Student: How does an antibody grip a surface where an acidic loop lies beside arginines and exposed hydrophobic side chains? That is the problem posed by the uncharacterized protein MSMEG_5790/MSMEI_5637 of Mycolicibacterium smegmatis.

The target is: MPAGVDLEKETVITGRVVDGSGQAVGGAFVRLLDGSDEFTAEVVASATGDFRFFAAPGTWTVRALSSAGNGNVTVAPTGAGIHEVDVKVA

The starting Fv is: VH: QVQLVQSGAEVKKPGASVKVSCKASGYTFTKHAIHWVRQAPGQGLEWMGYIKPKDGKAKYNEKFKGKATMTSDTSASTAYMELSSLRSDDTAVYYCARLKKHTEQLKYWGQGTTVTVSS VL: DIVMTQSPSTLSASVGDRVTITCKASQSVIYELAWYQQKPGKAPKLLISDLYTLESGVPSRFSGSGSGTEFTLTISSLQPDDFATYFCQQNRDYPRTFGQGTKLEIK

Tutor: The loop runs from target D34 to F39, while strands carry R31, R63, F29 and L65. HC and LC mark the antibody's heavy and light chains, each numbered sequentially. All structures here are predicted, and every verdict on binding is computed from them rather than measured.

Student: What do LC I30K and LC E32N do together in CDR-L1?

Tutor: This design is predicted to bind better and becomes the current lead. LC K30 rests against target F29, as isoleucine does. LC N32 still touches target R31 but gives up L65 and the salt bridges to R31 and R63. Meanwhile LC D50 pairs with target R63, and LC Y94 hydrogen-bonds to target E38. Those gains may outweigh the losses, though neither mutation can be credited alone.

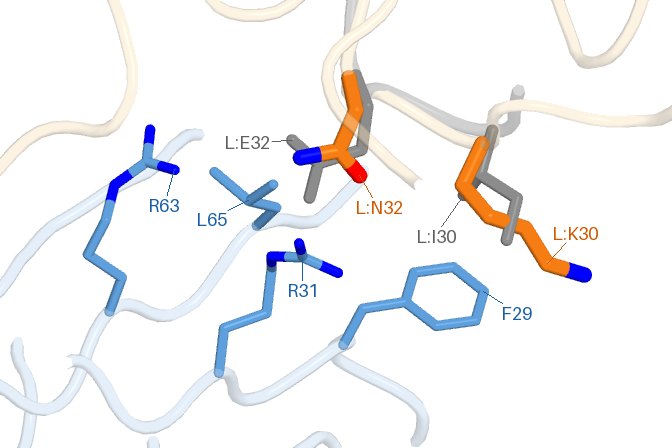
LC E32N and I30K beside target F29, R31, R63 and L65, with old side chains gray, new ones orange and target residues blue. These views use one predicted model apiece and draw its polar contacts as dashes; the text follows the consensus of the predictions, so the two can differ.

Student: What about HC L99N with LC N91Q?

Tutor: Predicted binding is about the same, so the lead stays. In CDR-H3, HC N99 trades packing against target D37 for a hydrogen bond, while LC Q91 keeps the backbone hydrogen bond to target R31. Packing elsewhere is both gained and lost, which may even out.

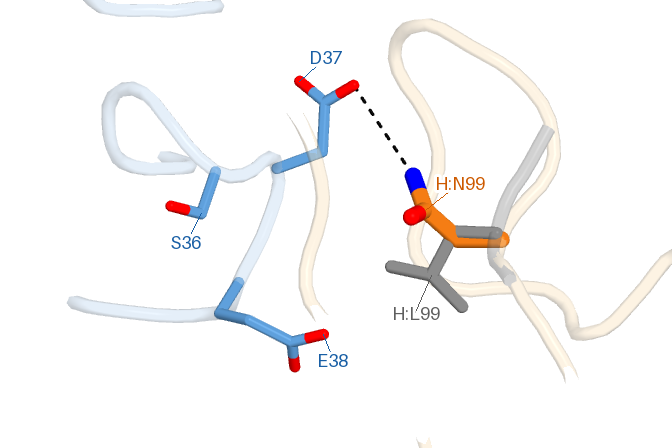
HC L99N near target S36, D37 and E38.

Student: And HC H102Y alone, also in CDR-H3?

Tutor: The model finds it about as likely to bind, and histidine stays. Tyrosine keeps the backbone hydrogen bond to target D37 and the contact with T61, losing the hydrogen bond to T61 but reaching N72. Either ring seems to fit.

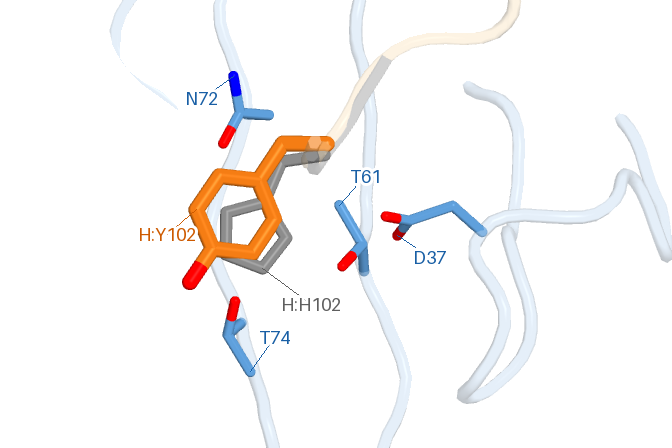
HC H102Y with target D37, T61, N72 and T74.

Student: How does HC A33H with HC T103E fare?

Tutor: It is predicted to bind worse and is dropped. In CDR-H1, HC H33 adds a hydrogen bond to target E38 and a contact with S36, but HC K52 loses both residues and its salt bridge to target D34. The larger ring may displace that lysine. HC E103, like the threonine, only grazes the target, though its charge near target D37 could also cost something.

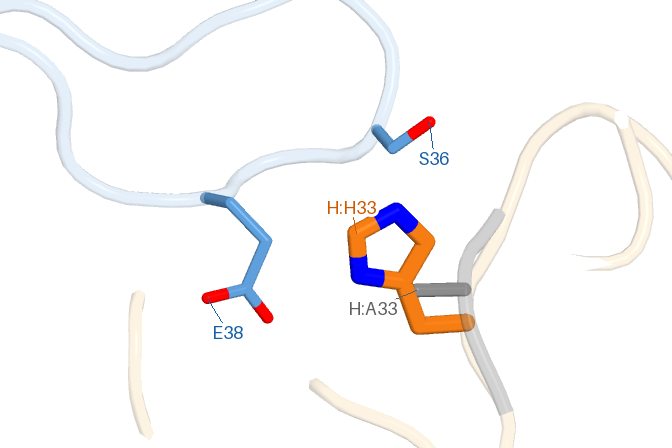
HC A33H beside target S36 and E38.

Student: Suppose the mutations are HC A33S and HC A58T?

Tutor: That design is slightly more likely to bind, by the model, and both mutations pass into the current lead. HC S33 keeps alanine's contact with target E38 and adds a hydrogen bond, with HC K52 undisturbed. HC 58 has no lasting contact either way. The small hydroxyl is the likelier cause, but it is not tested alone.

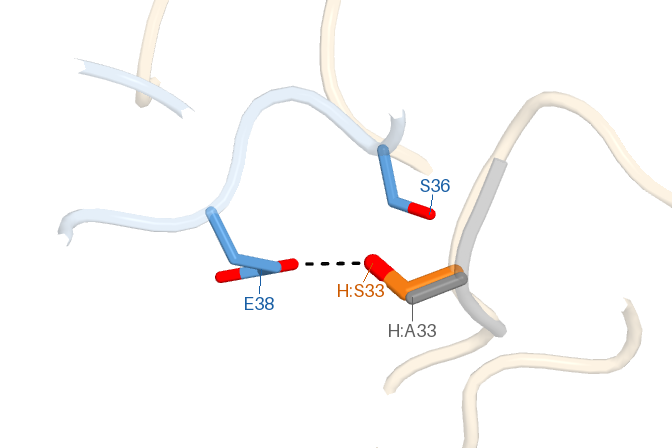
HC A33S beside target S36 and E38.

Student: What happens with HC L99W and LC Y31V?

Tutor: Predicted binding is far worse, so neither is kept. LC Y31 lies across target F29, L65, S66 and S67 and hydrogen-bonds to the S67 backbone, whereas valine reaches only L65. LC T53 also loses its bond to target N70. HC W99 adds hydrogen bonds to target D37 and E38, which apparently cannot compensate, and its bulk may carry its own cost.

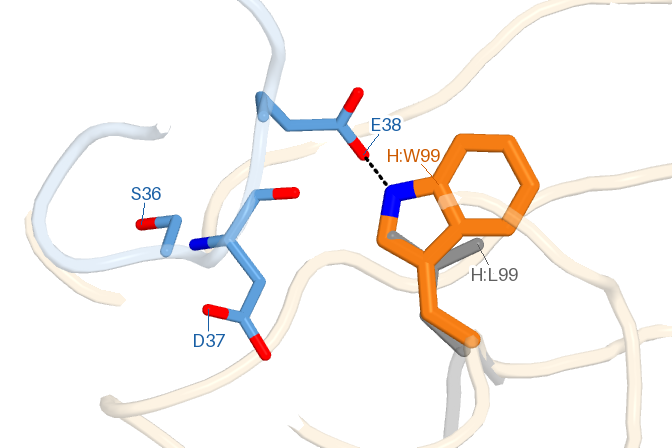
HC L99W near target S36, D37 and E38.

Student: What does HC K54S do in CDR-H2?

Tutor: It leaves predicted binding essentially unchanged and is not adopted. The lysine has no stable partner and serine merely brushes target S36, as suits a peripheral position.

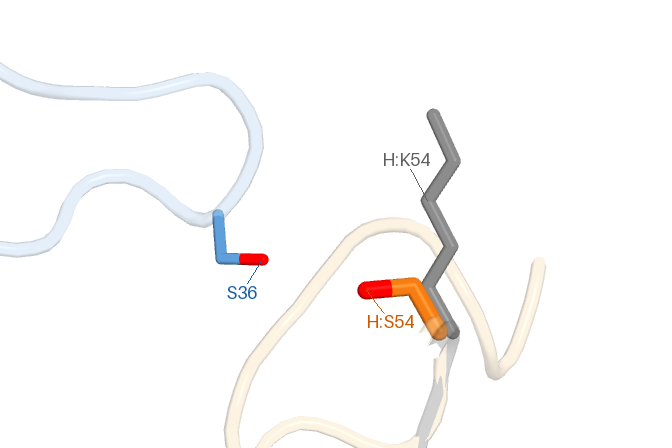
HC K54S near target S36.

Student: How about HC H102D with LC Y52H?

Tutor: By the model, this is less likely to bind, and the lead stands. HC D102 loses target T61 and puts a negative charge near D37, a plausible repulsion that histidine and tyrosine avoid. In CDR-L2, LC H52 loses tyrosine's hydrogen bond to the target S66 backbone, and neighbouring LC D50 and T53 let go of target L65 and N70. Either mutation could be responsible.

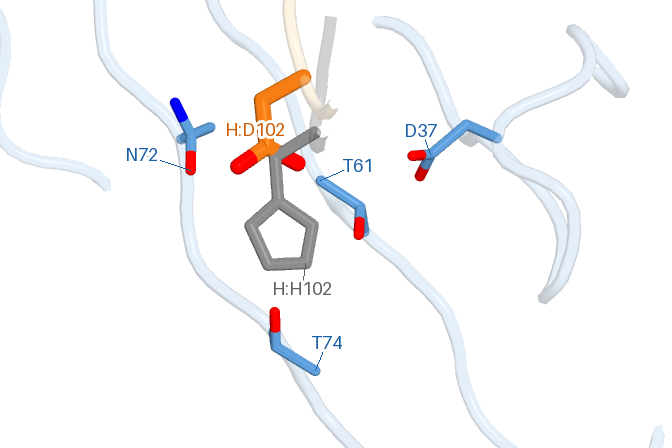
HC H102D with target D37, T61, N72 and T74.

Student: And if HC K54S comes with HC K57E?

Tutor: The pair is predicted to bind slightly worse and is set aside. Since HC K54S alone is neutral, suspicion falls on HC K57E, yet neither side chain at that position holds a target contact. Direct contacts don't explain it, though a more negative CDR-H2 may suit the acidic loop less well.

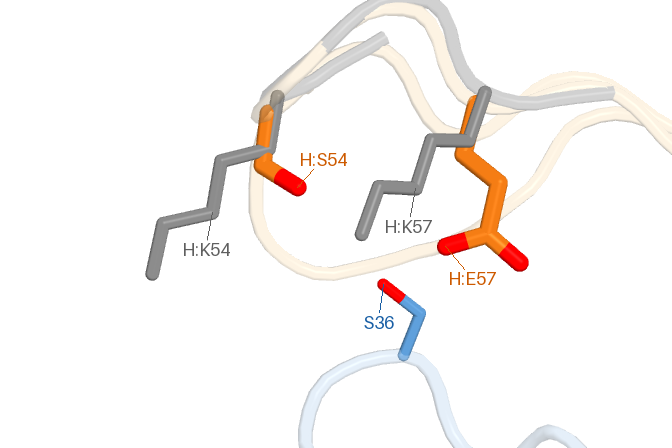
HC K54S and K57E with target S36.

Student: What comes of LC Y94W in CDR-L3?

Tutor: There is no real change in predicted binding, and tyrosine remains. Tryptophan loses the hydrogen bond to target E38 and only skims E38 and F39. That bond may be dispensable because HC S33 and H35 also serve the same carboxylate.

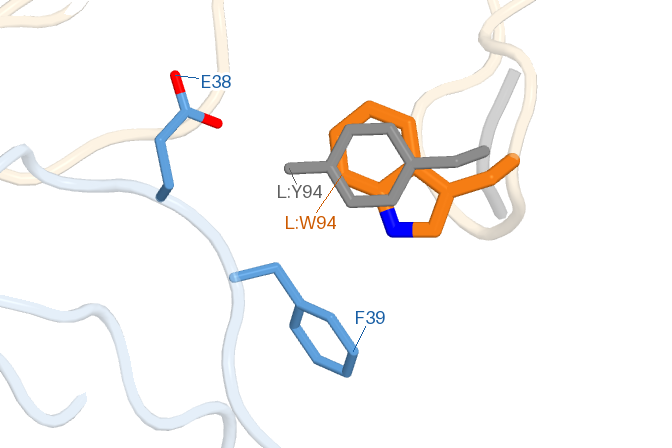
LC Y94W beside target E38 and F39.

Student: Where does HC K31Q with LC Y31K land?

Tutor: It is far less likely to bind than the current lead, by the model, and is discarded. HC 31 hardly meets target G35 and S36 before or after. LC K31 hydrogen-bonds to the target S66 backbone but loses all the ring's packing, and HC E104 loses its salt bridge to target R63. With the valine result, this suggests LC 31 needs a broad aromatic face, although both replacements come with a second mutation.

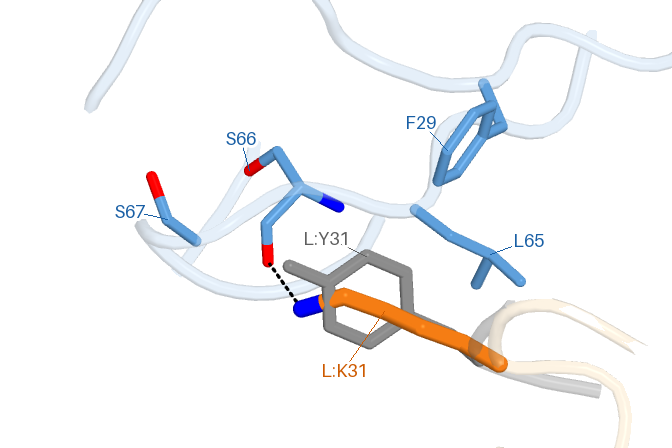
LC Y31K with target F29, L65, S66 and S67.

Student: What about HC H32Q and HC E104V?

Tutor: This design is predicted to bind far worse, so the lead holds. From CDR-H3, HC E104 forms salt bridges with both target R31 and R63, while valine retains only the contact with L33. Removing that countercharge probably costs much more than HC Q32 gains by hydrogen-bonding to target D37. LC Y31 also slips off target S67.

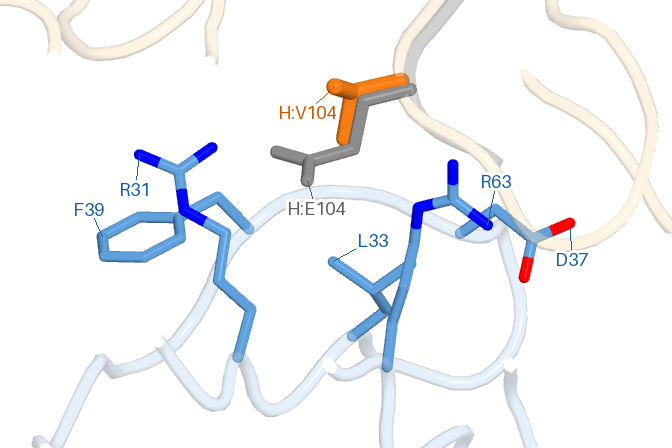
HC E104V among target R31, L33, D37, F39 and R63.

Student: And HC K52H together with LC Y52G?

Tutor: Far worse binding is predicted, and neither carries forward. HC H52 hydrogen-bonds to target S36 but lacks lysine's salt bridge to D34 and contact with E38, as fits a shorter, mostly neutral side chain. LC G52 loses the bond to the target S66 backbone. The links from HC S33 to target E38 and HC E104 to target R63 go too, so the damage may come from both sides.

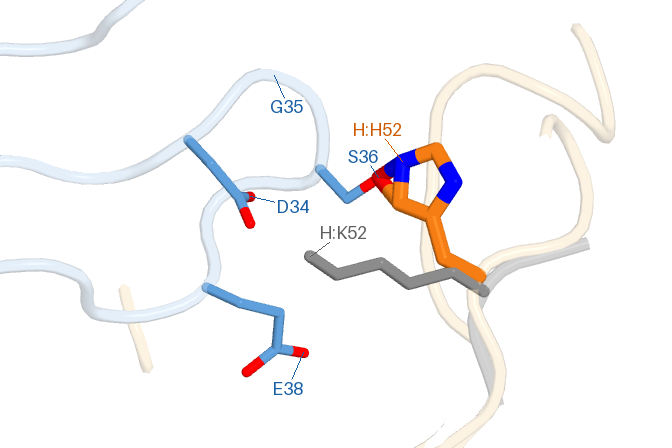
HC K52H beside target D34, G35, S36 and E38.

Student: What does HC T103Q do alone?

Tutor: It is predicted to bind slightly better and becomes the current lead. Threonine only grazes target L33, D37 and R63, whereas glutamine hydrogen-bonds to R63. Its neutral amide probably supplies reach without adding charge near target D37. Glutamate here, in the design with HC A33H, makes no such bond.

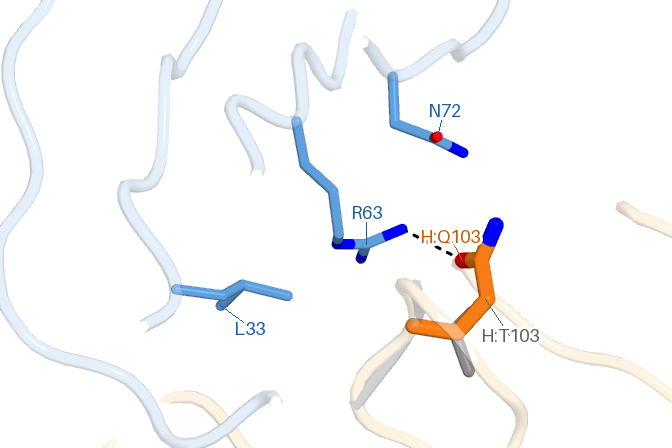
HC T103Q with target L33, R63 and N72.

Student: Which design is best overall?

Tutor: That one, carrying LC I30K and E32N with HC A33S, A58T and T103Q. It is predicted to bind far better than the start, and its interface is modelled with confidence.

Its sequence is: VH: QVQLVQSGAEVKKPGASVKVSCKASGYTFTKHSIHWVRQAPGQGLEWMGYIKPKDGKTKYNEKFKGKATMTSDTSASTAYMELSSLRSDDTAVYYCARLKKHQEQLKYWGQGTTVTVSS VL: DIVMTQSPSTLSASVGDRVTITCKASQSVKYNLAWYQQKPGKAPKLLISDLYTLESGVPSRFSGSGSGTEFTLTISSLQPDDFATYFCQQNRDYPRTFGQGTKLEIK

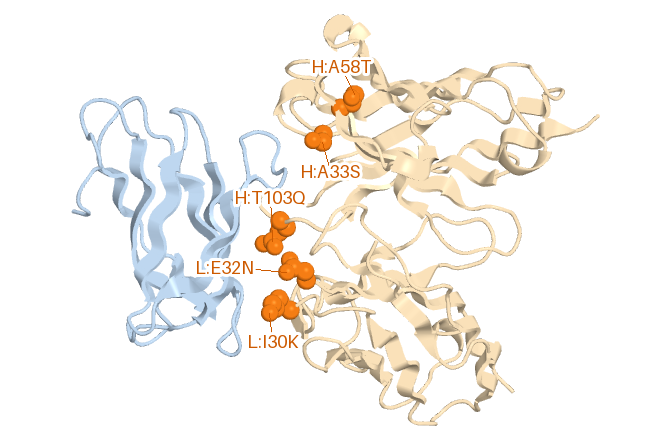
The final complex, with the target pale blue, the binder pale orange and side chains that differ from the start as orange spheres.

Student: So what does this target want from a binder?

Tutor: The predictions favor matching each patch in kind. At the acidic loop, that means lysine at HC 52 for target D34, and a small hydrogen-bond donor at HC 33 joining HC H35 at target E38. For the arginines, they favor glutamate at HC 104, with LC D50 and HC Q103 also engaging target R63. Tyrosine at LC 31 covers target F29 and L65, and another at LC 52 reaches the target S66 backbone.

HC 54, 99 and 102 and LC 94 tolerate some change. The predictions argue against bulk at HC 33, new acids near the acidic loop, and removing HC K52, HC E104 or the tyrosines at LC 31 and 52. These warnings come from paired mutations, so each residue's share remains an inference.